Engineer: The target is a DUF3553 domain-containing protein from Acetobacteraceae, and the binder is a 91-residue minibinder.

Target sequence: MQDTEHSSWADTGMRGSFCSFLEPGQFVVHPVHPEWGTGQVQSAIGVRVTVNFEHQGKVMIDASRVELQIFSG

Starting binder: SIVEEIERALRKIKEKYPRIKSIRFQIRGDRVFVNYSLETDSGEYISASFIIVKKGGLVEIINDEVVHPEYKKEIEKIYKDIFNVLKKILQ

Predicted starting complex, target first:
């Protein structure tokens, strides 16, 4: 890691992976569509996350582009 | 308790269906969120979920669309059995 901290892992890699740790069973809210209600993660394979939203049904979310809001309830 | 009754009912469901590897549920207000996984013939897992809503004395299943067409019939059979046993507990 360099003393110029910005270069090695600064922006794109971490942002592209920030939702990669979602697990089945976790509860989420969509940041742009709060009207969809509470969603439960059905499956998460890399950045491909299927969420079952109370008011929208099952939606496939690209977690590298959508920052799902995780909560415990 | 209602949690223990649901746990007991789901354990029987898991015993009935050898492909089921896990069943998870969580009660949130007037809803029960259910998520379960099945082992495929290749040894990989697929997941399914649905929501049970109790409101005004009615118990209904929502959001139960199956997204895995290869196992659709088995997935639907399982969630109908889960719904039937949980409906009795929740009524």
């Amino acid at each position: 890691m360099q003393d110029t901290e910005h270069s090695s892992w600064a922006d794109t890699g971490m942002r592209g992976s920030f939702c990669s740790f979602l697990e089945p069973g976790q509860f989420v809210v969509h940041p742009v569509h709060p009207e969809w209600g509470t969603g439960q993660v059905q499956s998460a394979i890399g950045v491909r996350v299927t969420v079952n939203f109370e008011h929208q049904g099952k939606v496939m979310i690209d977690a590298s582009r959508v920052e799902l809001q995780i909560f415990s309830g | 308790s209602i949690v223990e009754e649901i746990e007991r009912a789901l354990r029987k469901i898991k015993e009935k269906y050898p492909r089921i590897k896990s069943i998870r549920f969580q009660i949130r207000g007037d809803r029960v969120f259910v998520n379960y996984s099945l082992e495929t013939d290749s040894g990989e897992y697929i997941s399914a979920s649905f929501i049970i809503v109790k409101k005004g004395g009615l118990v209904e299943i929502i959001n139960d669309e199956v997204v895995h067409p290869e196992y659709k019939k088995e997935i639907e059979k399982i969630y109908k059995d889960i719904f039937n046993v949980l409906k009795k507990i929740l009524q």

Where on the target does the binder sit?

Analyst: Across several strands and their neighboring loops. The site has an aromatic patch at target Phe27 and Phe71, and a polar stretch including Gln42, Asn52, Glu54 and Lys58. The binder meets it with three strands and a loop. Every structure and binding outcome here is predicted from a modeled interface, not measured.

Engineer: Let's compare each candidate with the best design so far, the parent. What happens with asparagine 63 to histidine, in the binder's loop?

Analyst: Computed binding goes down sharply. Binder Asn63 hydrogen-bonds to target Asn52 and to the backbone of Phe53 and Glu54. With histidine there is no reliable pose, so I can only infer that a ring fits poorly where the small amide sits.

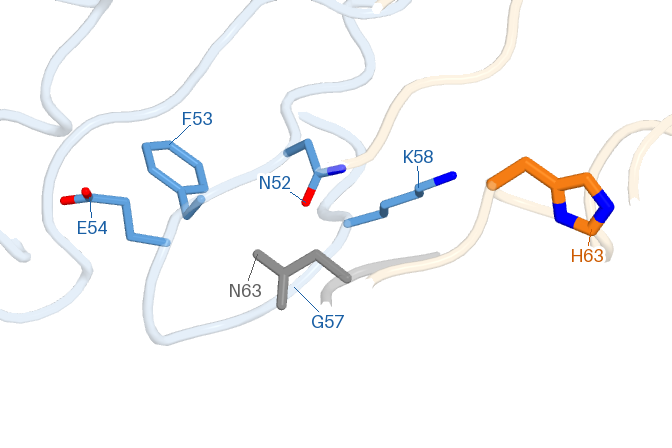
Asparagine 63 to histidine is overlaid on the parent's pose, with the old side chain gray, the new one orange, and target residues including Asn52, Phe53 and Glu54 blue. Throughout, dashed lines are the polar contacts of just the one model drawn; the text counts only contacts that most of the models share.

Engineer: And asparagine 35 to leucine, on the second strand?

Analyst: Computed binding goes up by a large margin. Binder Asn35 hydrogen-bonds to the backbone of target Val41 and Gln42, whereas leucine rests against Pro24 and Gln42. Nonpolar packing appears to be worth more here than those bonds, perhaps because leucine sheds water more easily. This candidate becomes the parent.

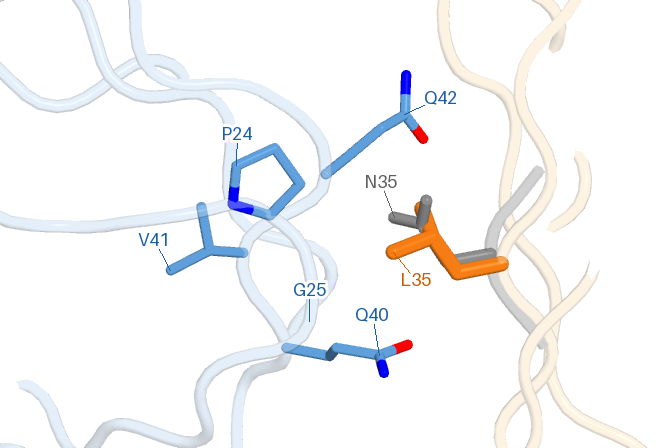
Asparagine 35 to leucine appears beside target Pro24, Val41 and Gln42.

Engineer: What about phenylalanine 33 to tyrosine, on the second strand, with asparagine 63 to histidine?

Analyst: That sends computed binding far down. Binder Phe33 lies against target Phe27, Gln40 and Glu54, but the candidate has no dependable pose to show where an added hydroxyl would go. Histidine is already damaging alone, so this says little about tyrosine.

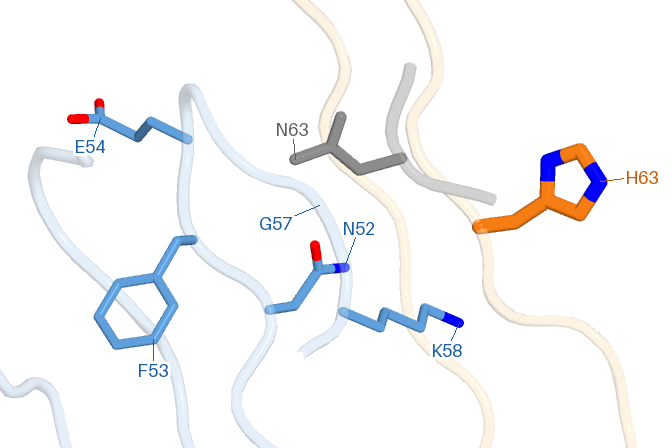
Asparagine 63 to histidine is laid onto the parent's pose near target Asn52, Phe53 and Glu54.

Engineer: How does arginine 28 to aspartate fare, on the first strand?

Analyst: Computed binding drops steeply. Binder Arg28 lies along target Phe27, Phe71 and Gly73, hydrogen-bonding to Thr38 and the Gly73 backbone. Aspartate loses these contacts and puts a negative charge near target Glu54. Lost packing and repulsion probably both contribute, and a new contact between binder Phe33 and target Thr38 does not compensate.

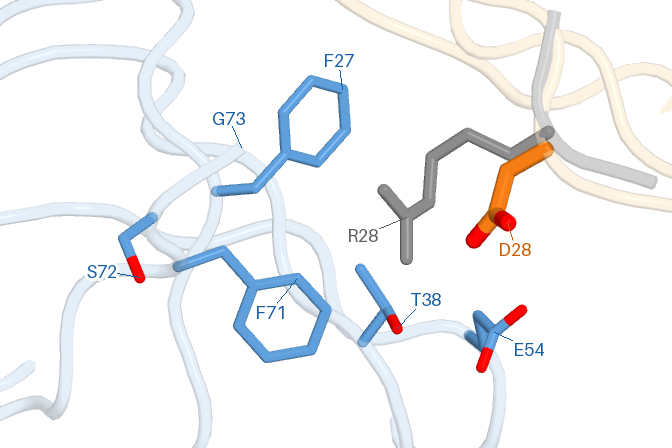
Arginine 28 to aspartate is shown with target Phe27, Thr38, Glu54 and Phe71.

Engineer: Take phenylalanine 33 to valine together with leucine 35 to proline.

Analyst: Computed binding goes down heavily, and no trustworthy pose emerges. Valine has less reach than the ring that meets target Phe27, Gln40 and Glu54. Proline replaces the leucine beside target Pro24 and lacks the backbone hydrogen used in strand pairing. Either edit could be responsible.

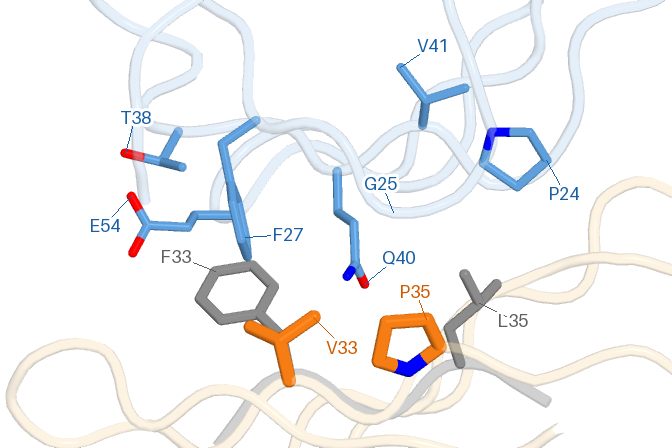
Phenylalanine 33 to valine and leucine 35 to proline are overlaid on the parent's pose by target Pro24, Phe27 and Gln40.

Engineer: What about serine 47 to glutamine, on the third strand, plus asparagine 63 to arginine?

Analyst: There is a large fall in computed binding. In the parent, binder Ser47 hydrogen-bonds with target Gln42, and binder Asn63 with target Asn52, Phe53 and Glu54. Longer side chains may not fit these close, backbone-level contacts, though the candidate's placement is too uncertain to tell.

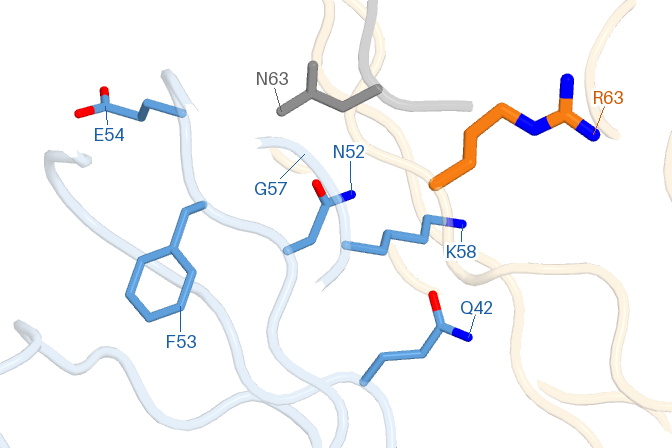
Asparagine 63 to arginine is superimposed on the parent's pose near target Asn52, Phe53 and Glu54.

Engineer: And leucine 35 to phenylalanine, with isoleucine 51 to lysine on the third strand?

Analyst: Computed binding goes far down, with no settled pose. Phenylalanine may crowd the space binder Leu35 fills beside target Pro24 and Gln42. Binder Ile51 touches target Glu54, so lysine might seem a natural partner, but any attraction fails to rescue this pair.

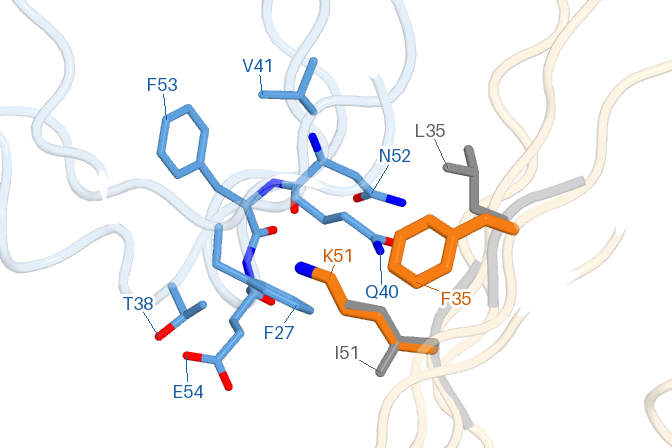
Leucine 35 to phenylalanine and isoleucine 51 to lysine are laid onto the parent's pose beside target Gln40, Val41 and Glu54.

Engineer: How about arginine 31 to lysine, on the second strand, and valine 67 to threonine, in the loop?

Analyst: Computed binding goes up. Lysine keeps arginine's packing and salt bridge with target Glu54. Binder Val67 only grazes target Gln42 and Lys58, while the similarly sized threonine hydrogen-bonds to Gln42 and sits against Lys58. That makes threonine a plausible contributor, but neither edit is isolated. Both join Leu35 in the parent.

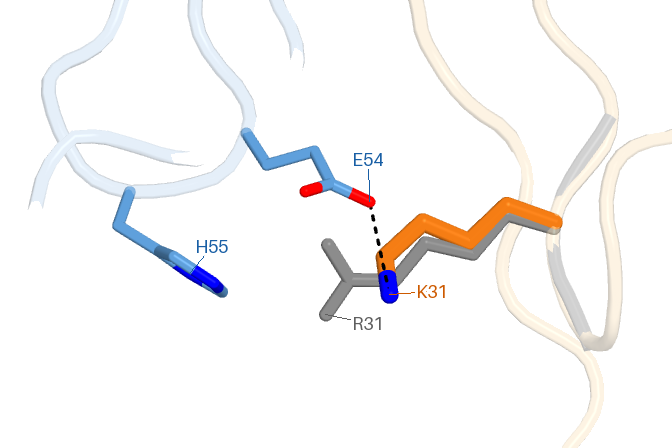
Arginine 31 to lysine appears with target Glu54 and His55.

Engineer: What follows from arginine 24 to valine, on the first strand, and aspartate 64 to glutamate, in the loop?

Analyst: A steep drop in computed binding. Binder Arg24 hydrogen-bonds to the backbone of target Pro24, which a valine side chain cannot do, while binder Asp64 only brushes target Lys58. Losing that bond may matter, but the pose is uncertain and the effects cannot be separated.

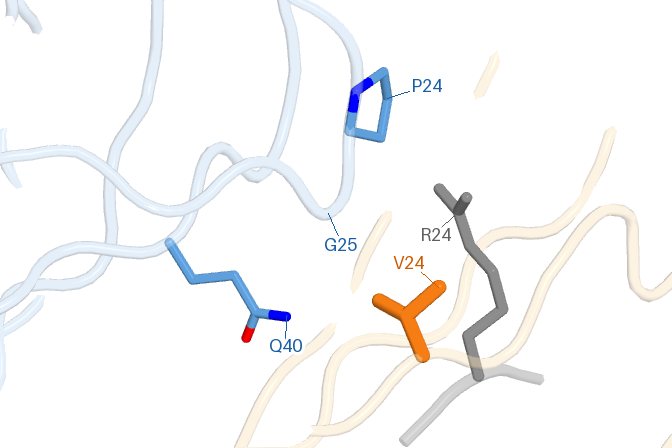
Arginine 24 to valine is shown near target Pro24, Gly25 and Gln40.

Engineer: And arginine 24 to tryptophan with phenylalanine 33 to isoleucine?

Analyst: Computed binding again goes down sharply, leaving no credible pose. Tryptophan puts a rigid ring where flexible arginine reaches the target Pro24 backbone, and isoleucine removes the flat aromatic surface beside target Phe27. Either change of shape could spoil the fit.

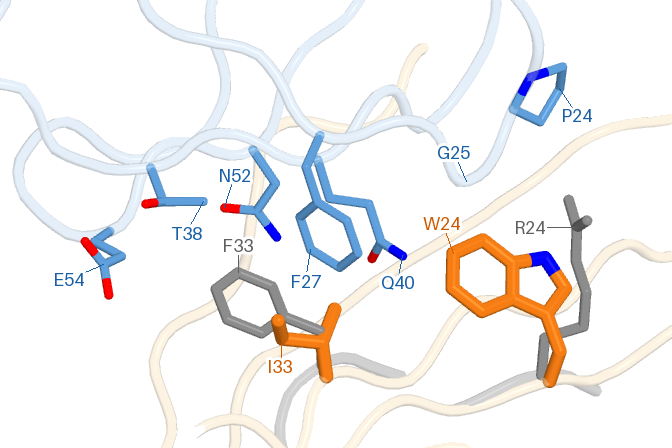
Arginine 24 to tryptophan and phenylalanine 33 to isoleucine are overlaid on the parent's pose near target Pro24, Phe27 and Gln40.

Engineer: What about arginine 28 to phenylalanine and isoleucine 51 to serine?

Analyst: Together they take computed binding far down. A ring might seem suited to target Phe27 and Phe71, where binder Arg28 rests, but no reliable pose supports that. Binder Ile51 hardly contacts target Asn52 and Glu54 in this parent, so any cost from serine might come from weakening the binder's own strand.

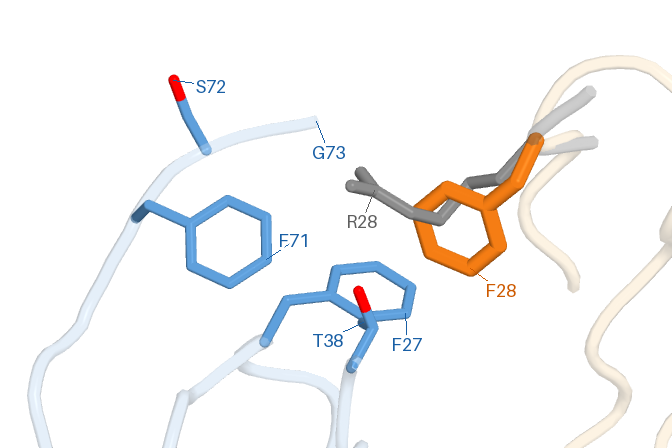
Arginine 28 to phenylalanine is laid onto the parent's pose by target Phe27, Phe71 and Gly73.

Engineer: Consider isoleucine 51 to methionine with asparagine 63 to serine.

Analyst: Computed binding falls a long way, and the binder cannot be placed with confidence. Serine is polar but may be too short to reproduce the bonds from binder Asn63 to target Asn52, Phe53 and Glu54. That fits the other losses involving this position, although methionine may contribute.

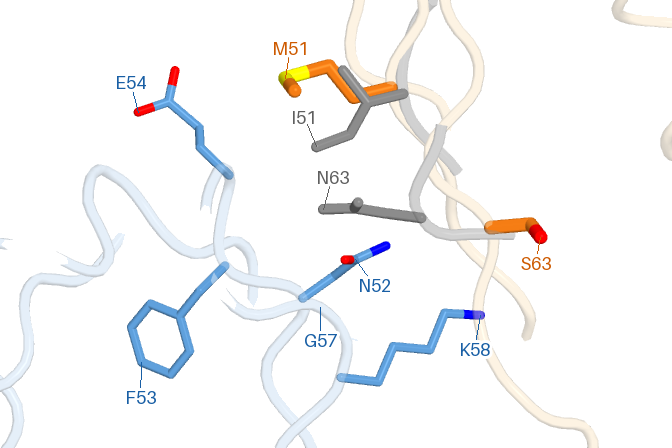
Isoleucine 51 to methionine and asparagine 63 to serine are superimposed on the parent's pose near target Asn52, Phe53 and Glu54.

Engineer: What does arginine 28 to tyrosine do alone?

Analyst: Computed binding goes down. Tyrosine keeps the packing against target Phe27, Phe71 and Gly73 and adds Thr38, while binder Glu65 gains a hydrogen bond to the target Lys58 backbone. The contacts therefore don't explain the loss. Arginine's positive charge may help near target Glu54, which would also fit the larger loss with aspartate.

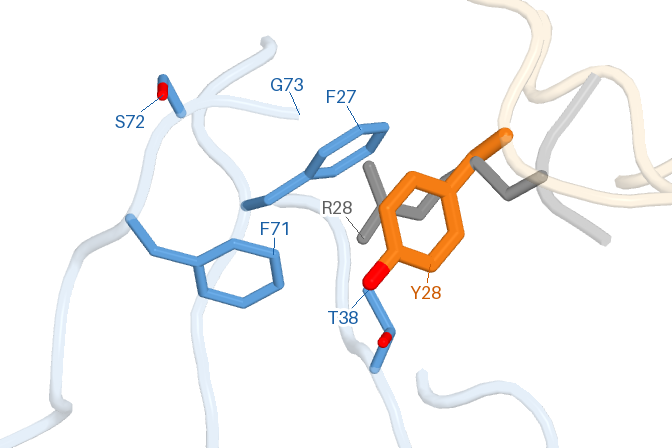
Arginine 28 to tyrosine appears with target Phe27, Thr38, Phe71 and Gly73.

Engineer: And arginine 28 to tyrosine combined with arginine 24 to asparagine?

Analyst: Here too, computed binding is down against the parent. Tyrosine packs as before, while binder Asn24 loses the bond to target Pro24 and finds no lasting replacement. Binder Gln26 picks up a hydrogen bond to the target Gly25 backbone, apparently not enough. Both arginines stay.

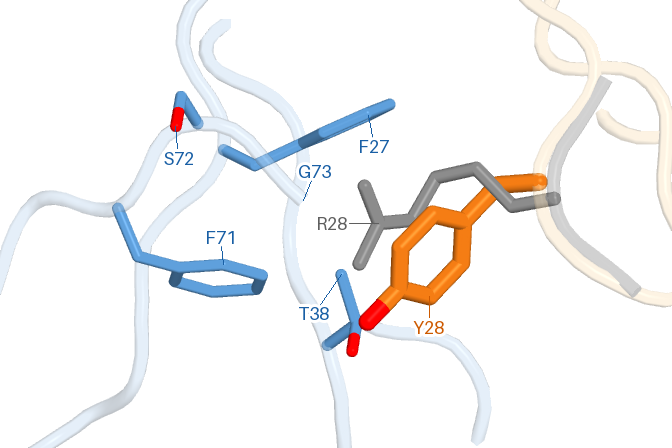
Arginine 28 to tyrosine is shown in this candidate beside target Phe27, Thr38 and Phe71.

Engineer: How about leucine 35 to phenylalanine with aspartate 64 to serine?

Analyst: Computed binding goes down greatly, with no dependable pose. Binder Asp64 has only a glancing contact with target Lys58 to lose. Both candidates carrying Phe35 fare badly, suggesting limited room by target Pro24 and Gln42, though neither tests the ring alone.

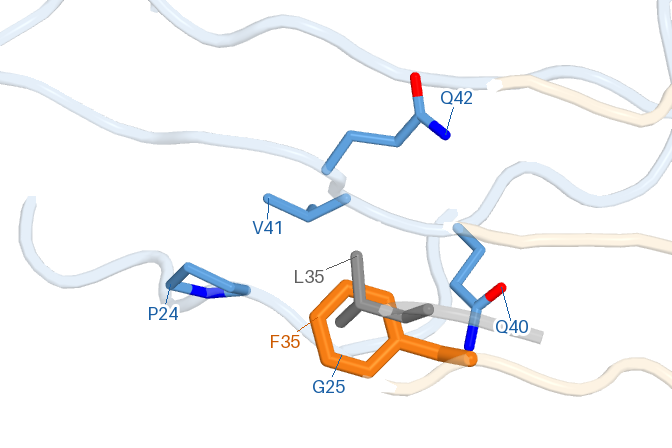
Leucine 35 to phenylalanine appears near target Pro24, Val41 and Gln42.

Engineer: What about glutamine 26 to tyrosine, on the first strand, and lysine 31 to glycine?

Analyst: The pair pulls computed binding far down. Tyrosine adds bulk where binder Gln26 meets target Phe27. Glycine removes the side chain that forms a salt bridge with target Glu54, and may loosen the strand. Without a clear pose, either explanation remains possible.

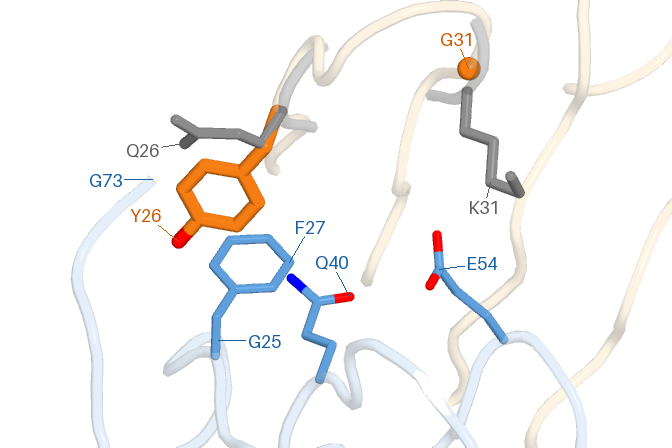
Glutamine 26 to tyrosine and lysine 31 to glycine are overlaid on the parent's pose near target Phe27 and Glu54.

Engineer: And alanine 48 to glutamate, on the third strand, with aspartate 64 to alanine?

Analyst: Computed binding goes up. Binder Ala48 scarcely reaches target Gln42, but glutamate forms a salt bridge with target Lys58. Binder Ala64 only skims that lysine, as aspartate does, and binder Asn63 gains packing against target Gly57. The negative charge seems better placed, though the credit belongs to the pair. Both edits carry into the parent.

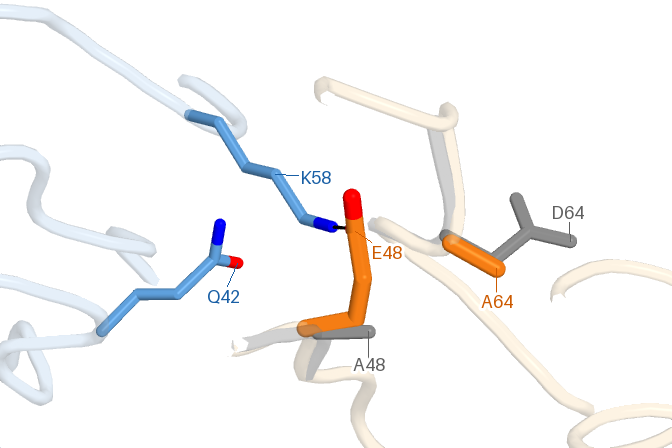
Alanine 48 to glutamate and aspartate 64 to alanine appear by target Gln42 and Lys58, with the old binder laid onto the new pose.

Engineer: What happens with glutamate 65 to arginine, in the loop?

Analyst: Computed binding holds about level. The backbone-mediated hydrogen bonds with target Lys58 persist, which may explain why reversing the charge is tolerated. Packing against that lysine is lost, as is the packing of binder Asn63 against target Asn52. The parent keeps Glu65.

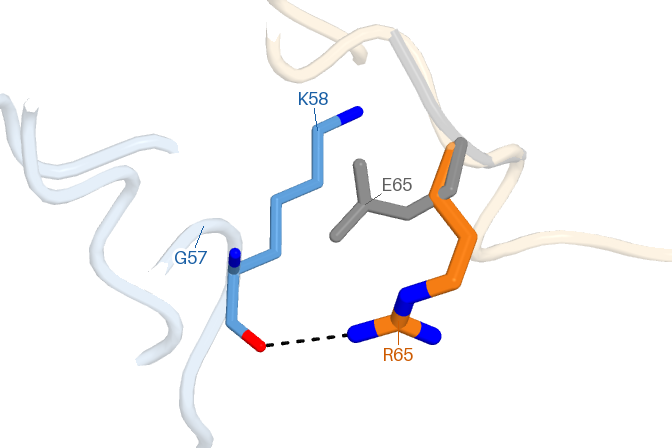
Glutamate 65 to arginine is shown with target Gly57 and Lys58.

Engineer: Which design comes out best overall?

Analyst: The current parent, with a confidently modeled interface and computed binding far above the start. It carries arginine 31 to lysine, asparagine 35 to leucine, alanine 48 to glutamate, aspartate 64 to alanine and valine 67 to threonine.

Its sequence: SIVEEIERALRKIKEKYPRIKSIRFQIRGDKVFVLYSLETDSGEYISESFIIVKKGGLVEIINAEVTHPEYKKEIEKIYKDIFNVLKKILQ

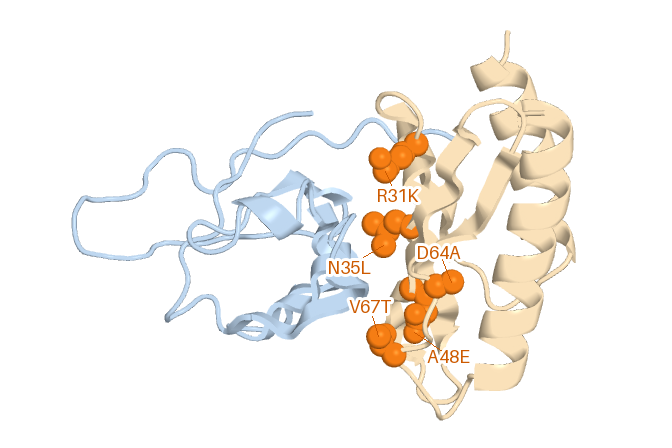
The whole final complex shows the target in pale blue and the binder in pale orange, with side chains that differ from the start as orange spheres.

Engineer: So what does this target want from a binder?

Analyst: The single edits give the clearest advice. The predictions favor a medium-sized nonpolar leucine at binder position 35, against target Pro24 and Gln42. They favor asparagine at 63, bonding to target Asn52 and the adjacent backbone, and a long, positive arginine at 28, across target Phe27.

Paired edits add support for complementary charges, with binder Lys31 facing target Glu54 and binder Glu48 facing target Lys58, and for a small hydroxyl side chain at 67. The best model also keeps the aromatic packing of binder Phe33 and the hydrogen bonds of Arg24, Ser47 and Ser49, though none of these is edited alone.

The predictions argue against aspartate or tyrosine at binder position 28 and histidine at 63. More tentatively, they disfavor other replacements at 63, phenylalanine or proline at 35, and trading the ring at 33 for a smaller branched side chain.